A leucine set among lysines, glutamates and an arginine was the most distinctive residue of this site on a bacterial hemerythrin-like domain-containing protein. The binder was an antibody Fv. All structures and outcomes here came from computational prediction, and none was tested experimentally.

Target: MLIQQQDVQQVANAMMNMLHEDEMEVINNFYDAVKAKDVDKVDELFPEFLAEIETHFKTEEDMMEQSAYSDMQMHKSDHDLIRKKLEKFHKRWEVLKGPKELQGFLEKDFKKWYTQHITKWDAQTAPNIG

Starting design: VH: EVQLVESGGGLIQPGGSLRLSCAASGLIFDIYLSSWVRQAPGKGLEWVSVIRYNGTTNYADSVKGRFTISRDNSKNTLYLQMNSLRAEDTAVYYCARHDEDSDSWGQGTLVTVSS VL: DIQMTQSPSSLSASVGDRVTITCQASQDTYGLLNWYQQKPGKAPKLLIYDASKLQTGVPSRFSGSGSGTDFTFTISSLQPEDIATYYCQQMGKKSWTFGQGTRLEIK

Heavy and light chain residues carry the prefixes H: and L:, target residues carry none, and numbering is sequential along each chain. At the start, that leucine, Leu96, lay against H:Leu33, L:Leu32 and L:Met91. Around it, L:Asp50 paired with Arg92, H:Glu100 met the stretch from Gly98 to Glu101, and H:Tyr53 reached Val39.

## Candidate 1: L:Gly92

Mutating L:glycine 92 to alanine was strongly disfavored by the calculation. This CDR-L3 glycine had only grazed Val95, yet the variant had no reliable binding pose. So light a contact does not explain the result; the loop may depend on glycine's backbone freedom.

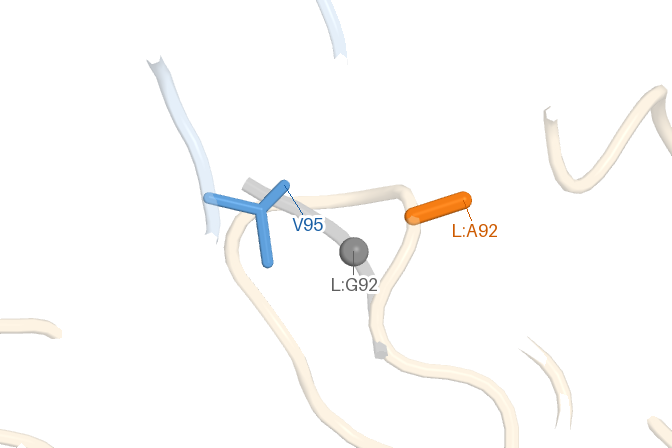
L:Gly92 to alanine beside Val95, with the old side chain in gray, the new in orange and target residues in blue. Here and below, any dashes link polar atoms that lie close in one sampled model; the description keeps to bonds found in a majority of the models.

## Candidate 2: L:Met91

With L:methionine 91 changed to leucine, predicted affinity held steady. Methionine had rested on Leu96, whereas leucine only brushed Val95 and Leu96. Either sizable nonpolar side chain seemed adequate, and the starting design was retained.

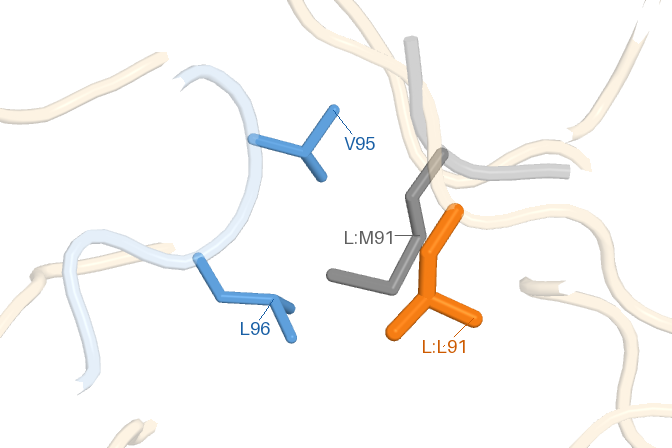
L:Met91 to leucine, with Val95 and Leu96.

## Candidate 3: three light-chain positions

L:tyrosine 30 to arginine, L:aspartate 50 to methionine and L:lysine 93 to tryptophan together lowered predicted affinity sharply. The tyrosine had lain against Lys88 and Lys91, while the aspartate and lysine had formed salt bridges with Arg92 and Glu94. No credible pose remained. Removing two ion pairs and adding positive charge near lysines could all have contributed.

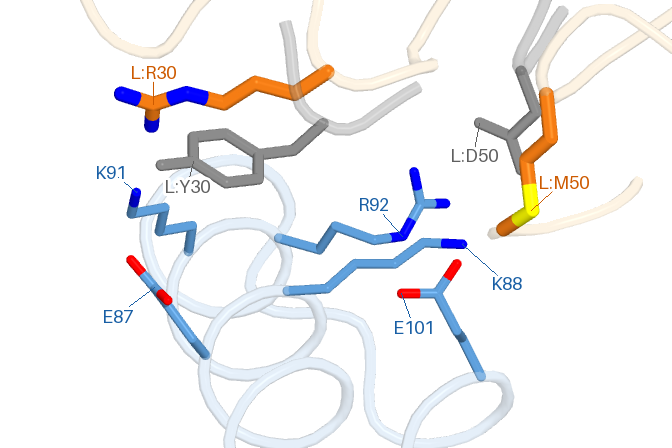
L:Tyr30 to arginine and L:Asp50 to methionine, with Glu87, Lys88, Lys91, Arg92 and Glu101.

## Candidate 4: L:Met91

Predicted affinity fell steeply when L:methionine 91 became alanine. The model could no longer place the antibody with confidence. Since leucine had been tolerated, the position probably needed nonpolar bulk, either to meet Leu96 or to support CDR-L3.

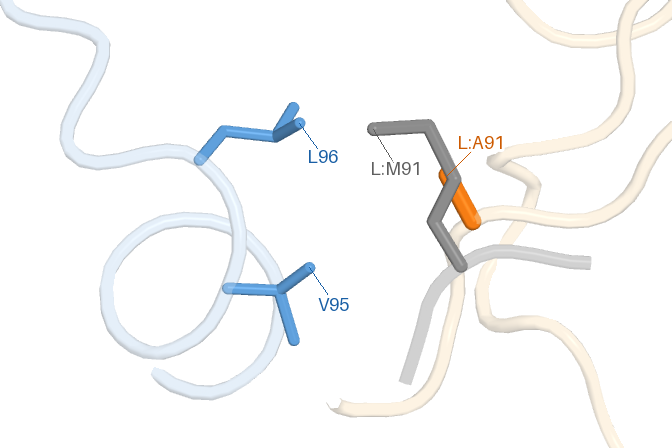
L:Met91 to alanine, with Val95 and Leu96.

## Candidate 5: L:Gly31

The mutation of L:glycine 31 to aspartate was favored by the calculation. Glycine in this CDR-L1 position had made only glancing contact with Arg92. Aspartate settled against Lys88 and formed a salt bridge with it, plausibly supplying the countercharge that this basic stretch of helix lacked. This became the best design so far.

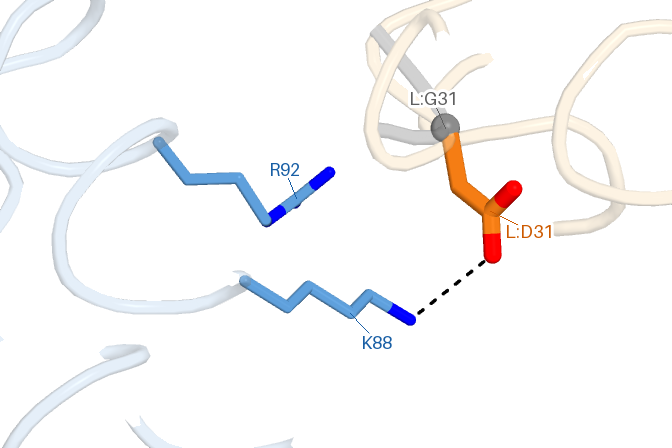
L:Gly31 to aspartate, with Lys88 and Arg92.

## Candidate 6: CDR-H2 and CDR-L3

Combining H:asparagine 54 to lysine, L:methionine 91 to leucine and L:tryptophan 96 to phenylalanine raised predicted affinity. The asparagine had skimmed Asp40, Asp43 and Lys97; lysine made a salt bridge with Asp40. Both light-chain positions kept their faint contacts with Val95, and position 91 with Leu96. The ion pair was a plausible contributor, though it was not tested alone. All three mutations were carried forward.

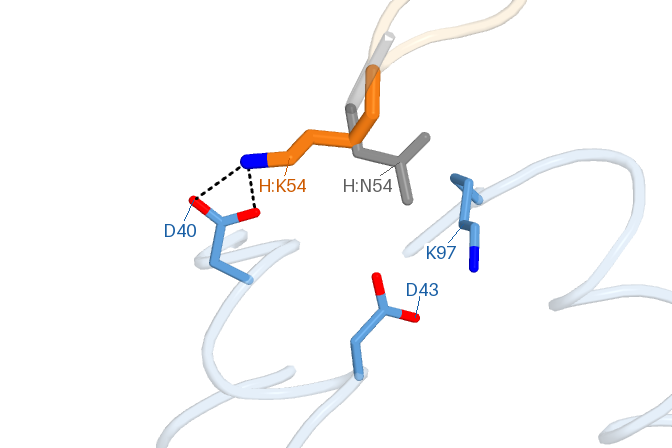
H:Asn54 to lysine, with Asp40, Asp43 and Lys97.

## Candidate 7: L:Phe96

Changing L:phenylalanine 96 to serine left predicted affinity about level. The slight contact with Val95 vanished. Elsewhere, H:Tyr53 gained a hydrogen bond to Asp40, while H:Leu33 lost its packing on Leu96 and L:Lys93 its salt bridge with Glu94. An aromatic ring appeared dispensable here, but phenylalanine stayed.

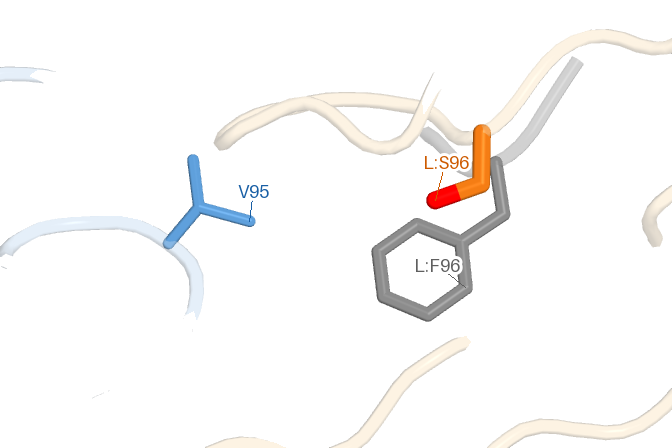
L:Phe96 to serine, with Val95.

## Candidate 8: CDR-L1 and CDR-L3

The calculation disfavored the combination of L:aspartate 31 to glycine, L:leucine 91 to methionine and L:glycine 92 to serine. The salt bridge with Lys88 disappeared, while the CDR-L3 contacts stayed marginal. Undoing candidate 5's gain probably accounted for some of the loss. Serine's share was unknown, although a pose survived with it, unlike with alanine.

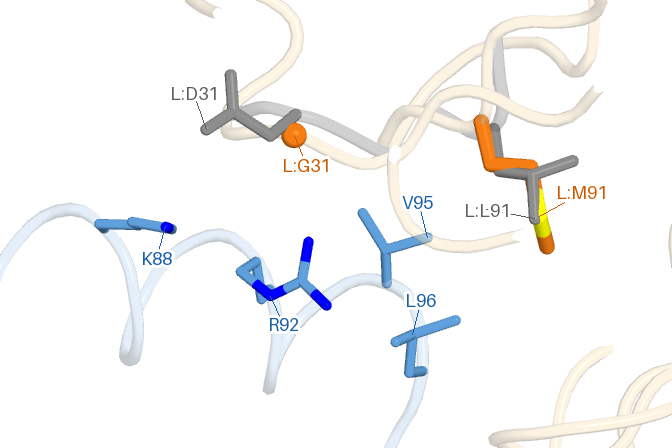
L:Asp31 to glycine and L:Leu91 to methionine, with Lys88, Arg92, Val95 and Leu96.

## Candidate 9: a tyrosine and two acids

H:tyrosine 53 to tryptophan, H:glutamate 100 to glycine and L:aspartate 50 to threonine brought a large fall in predicted affinity. Tryptophan kept Val39 and added Lys97. Glycine, however, gave up the packing along Gly98 to Lys100 and the hydrogen bonds to the backbone of Lys100 and Glu101, and threonine lost the salt bridge with Arg92.

L:Asp31 shifted from packing on Lys88 to pairing with Arg92, and H:Arg52 hydrogen-bonded to the Val95 backbone. Neither apparently made up for the missing acids.

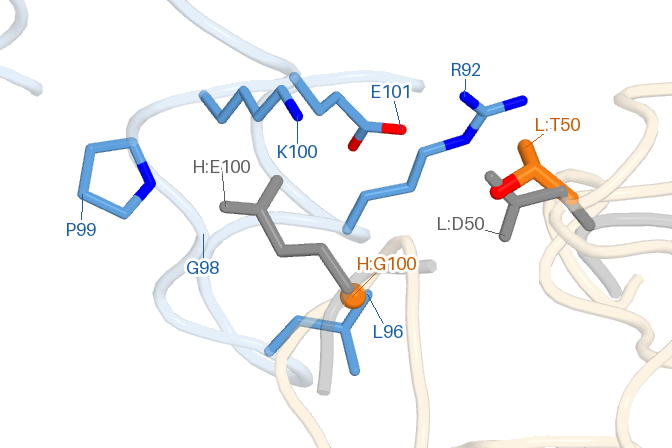
H:Glu100 to glycine and L:Asp50 to threonine, with Arg92, Leu96, Gly98, Pro99, Lys100 and Glu101.

## Candidate 10: a tyrosine and two aspartates

Mutating H:tyrosine 53 to serine, H:aspartate 101 to isoleucine and L:aspartate 50 to proline was heavily disfavored by the calculation. These residues had supplied packing on Val39 and salt bridges with Lys100 and Arg92, respectively. No dependable pose was found. Proline might also have distorted CDR-L2, but the effects could not be separated.

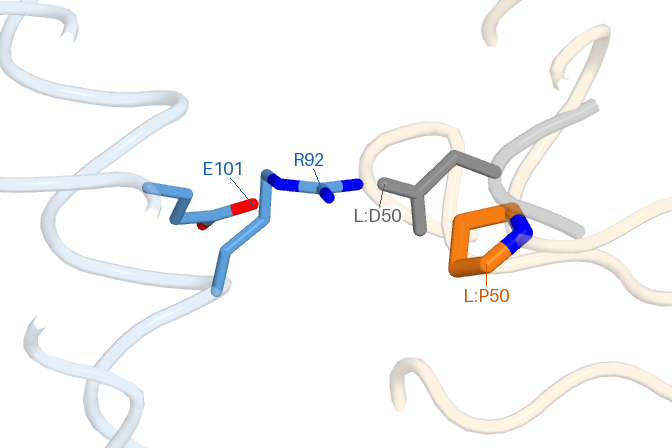
L:Asp50 to proline, laid onto the earlier design's pose, with Arg92 and Glu101.

## Candidate 11: H:Glu100

When H:glutamate 100 became arginine, predicted affinity dropped sharply. Arginine held no lasting contact with the target. Reversing the charge might have relieved repulsion from Glu101, but the carboxylate's ability to accept hydrogen bonds from the backbone of Lys100 and Glu101 seemed to matter more. Arginine cannot fill that role, and Lys100 may have repelled it.

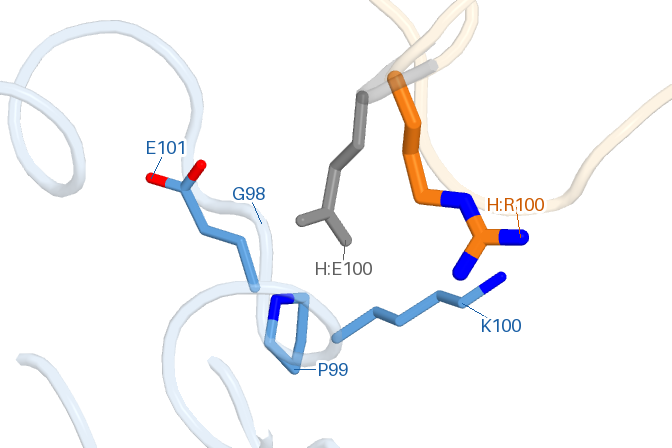
H:Glu100 to arginine, with Gly98, Pro99, Lys100 and Glu101.

## Candidate 12: two tyrosines and a leucine

With H:tyrosine 53 to leucine, L:tyrosine 30 to asparagine and L:leucine 91 to threonine, predicted affinity fell a long way. The antibody's placement became uncertain. The rings had covered Val39 and the side chains of Lys88 and Lys91, and the leucine had sat near Val95 and Leu96. All three replacements were smaller, suggesting a collective loss of packing.

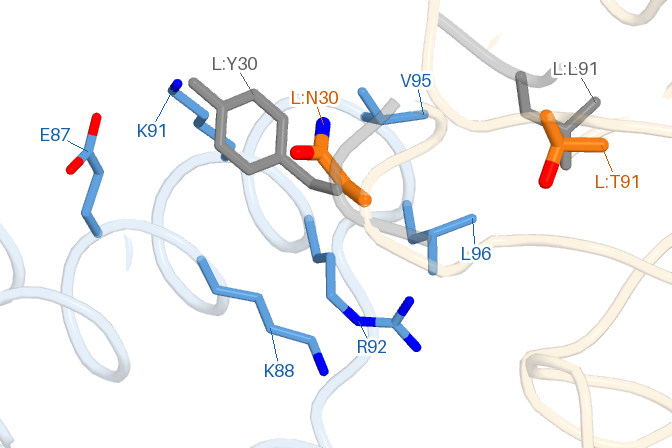
L:Tyr30 to asparagine and L:Leu91 to threonine, with Glu87, Lys88, Lys91, Arg92, Val95 and Leu96.

## Candidate 13: CDR-H3 and CDR-L1

H:glutamate 100 to glutamine, L:aspartate 31 to serine and L:leucine 32 to glutamine were together strongly disfavored by the calculation. No trustworthy pose emerged. The set neutralized the acids facing the Lys100 backbone and Lys88, and made polar a leucine that had nestled against Arg92, Val95 and Leu96. Any of these could have been costly.

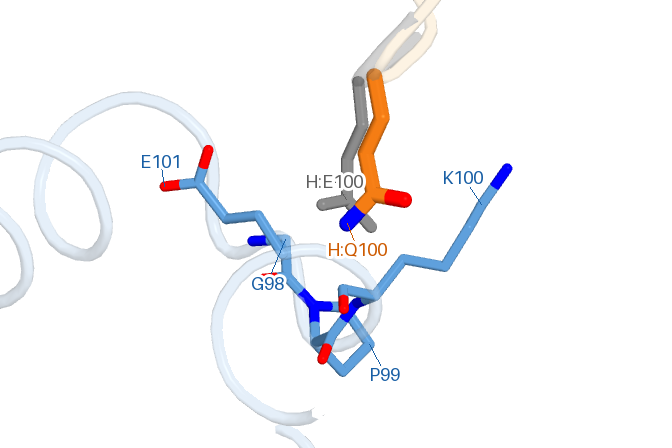
H:Glu100 to glutamine, laid onto the earlier design's pose, with Gly98, Pro99, Lys100 and Glu101.

## Candidate 14: L:Gly92

Replacing L:glycine 92 with lysine sent predicted affinity far down. As with alanine, a faint touch on Val95 gave way to an unresolved pose. Two such different side chains faring alike pointed toward a backbone preference, although the pose retained with serine suggested it was not absolute.

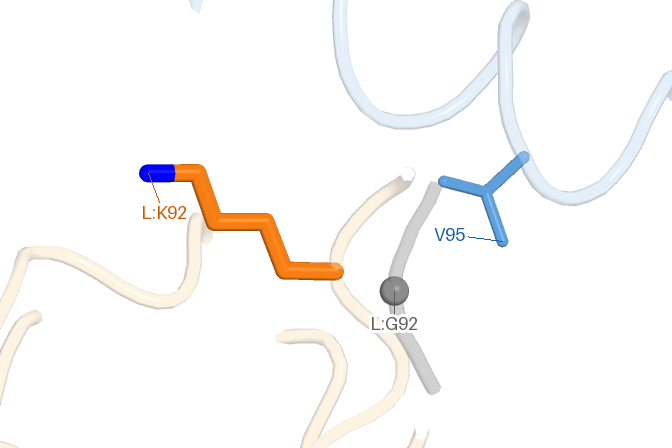
L:Gly92 to lysine, with Val95.

## Candidate 15: H:Lys54

The calculation was indifferent to the mutation of H:lysine 54 to arginine. Arginine bridged both Asp40 and Asp43, where lysine had paired with Asp40 alone. One positive charge apparently served this acidic patch in either form, and lysine was kept.

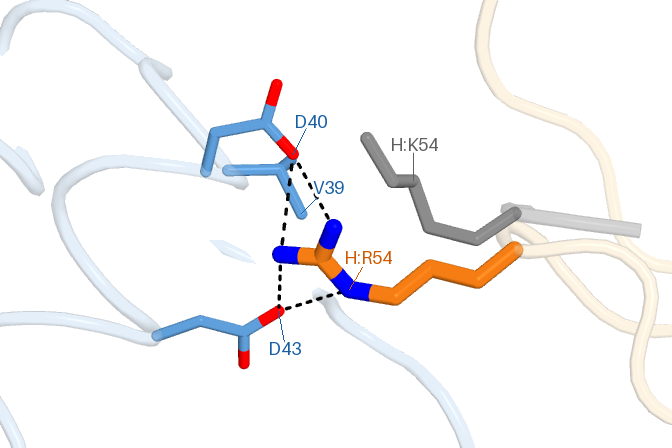
H:Lys54 to arginine, with Val39, Asp40 and Asp43.

## Candidate 16: H:Ser102

Predicted affinity rose when H:serine 102 became glycine. Neither residue made steady contact with the target, though H:Tyr53 gained packing on Lys97. The effect was presumably indirect, perhaps through the conformation of CDR-H3. This became the best design so far.

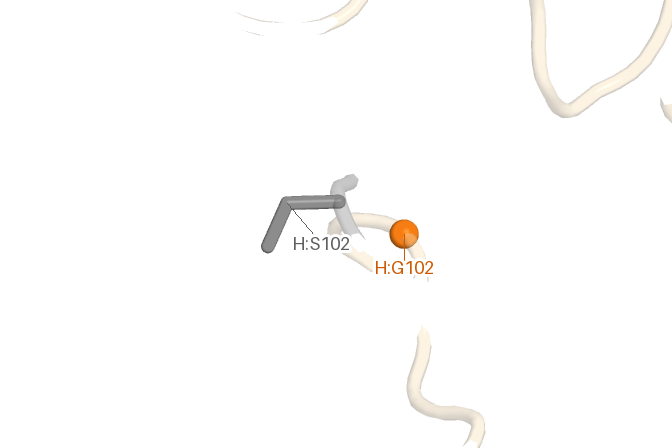
H:Ser102 to glycine, with no target residue close enough to be drawn.

## Candidate 17: H:Asp99

Mutating H:aspartate 99 to serine made no appreciable difference to predicted affinity. Both residues merely grazed Leu96. Unlike its neighbor H:Glu100, this acid seemed to contribute little, and the mutation was not adopted.

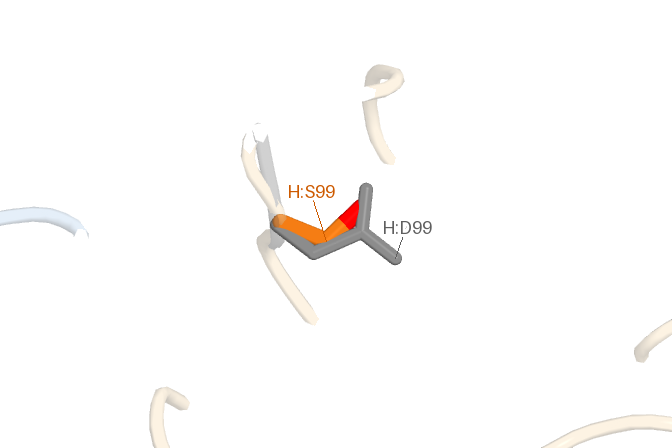
H:Asp99 to serine, with no target residue near enough to appear.

## The resulting design

Candidate 16 was the best overall, with a confidently modelled interface and predicted affinity far above the start. It carried H:Lys54, H:Gly102, L:Asp31, L:Leu91 and L:Phe96.

Final design: VH: EVQLVESGGGLIQPGGSLRLSCAASGLIFDIYLSSWVRQAPGKGLEWVSVIRYKGTTNYADSVKGRFTISRDNSKNTLYLQMNSLRAEDTAVYYCARHDEDGDSWGQGTLVTVSS VL: DIQMTQSPSSLSASVGDRVTITCQASQDTYDLLNWYQQKPGKAPKLLIYDASKLQTGVPSRFSGSGSGTDFTFTISSLQPEDIATYYCQQLGKKSFTFGQGTRLEIK

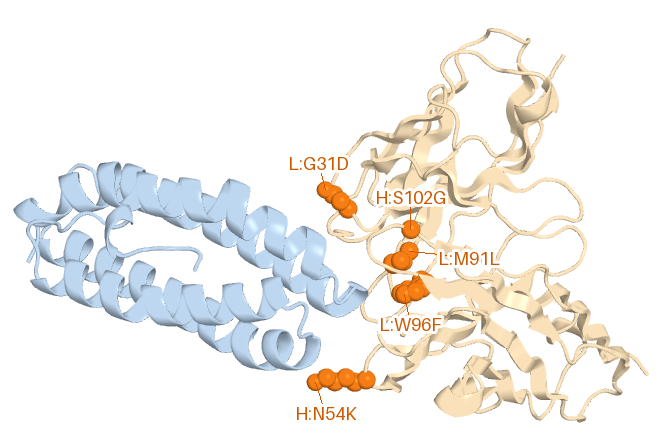
The whole final complex, with the target in pale blue, the binder in pale orange and side chains that differ from the start as orange spheres.

## What the site asked of a binder

The predictions favored a nonpolar center ringed by matched charges. H:Leu33 and L:Leu32 covered Leu96, with leucine or methionine at L:91 close by. L:Tyr30 lay along Glu87, Lys88 and Lys91, and H:Tyr53 against Val39 and Lys97, though these tyrosines were only ever replaced alongside other residues.

Acids suited the basic rim: L:Asp31 for Lys88, L:Asp50 for Arg92, H:Asp101 for Lys100, and H:Glu100 for the backbone of Lys100 and Glu101. Single mutations supported L:Asp31 and H:Glu100 most directly. Lysine or arginine at H:54 complemented Asp40 and Asp43, and glycine was preferred at L:92 and H:102.

The calculations argued against reversing the charge of H:Glu100, shrinking L:91 to alanine, placing alanine or lysine at L:92, and removing several rim acids or aromatic rings at once. They left room for variation at L:96 and H:99.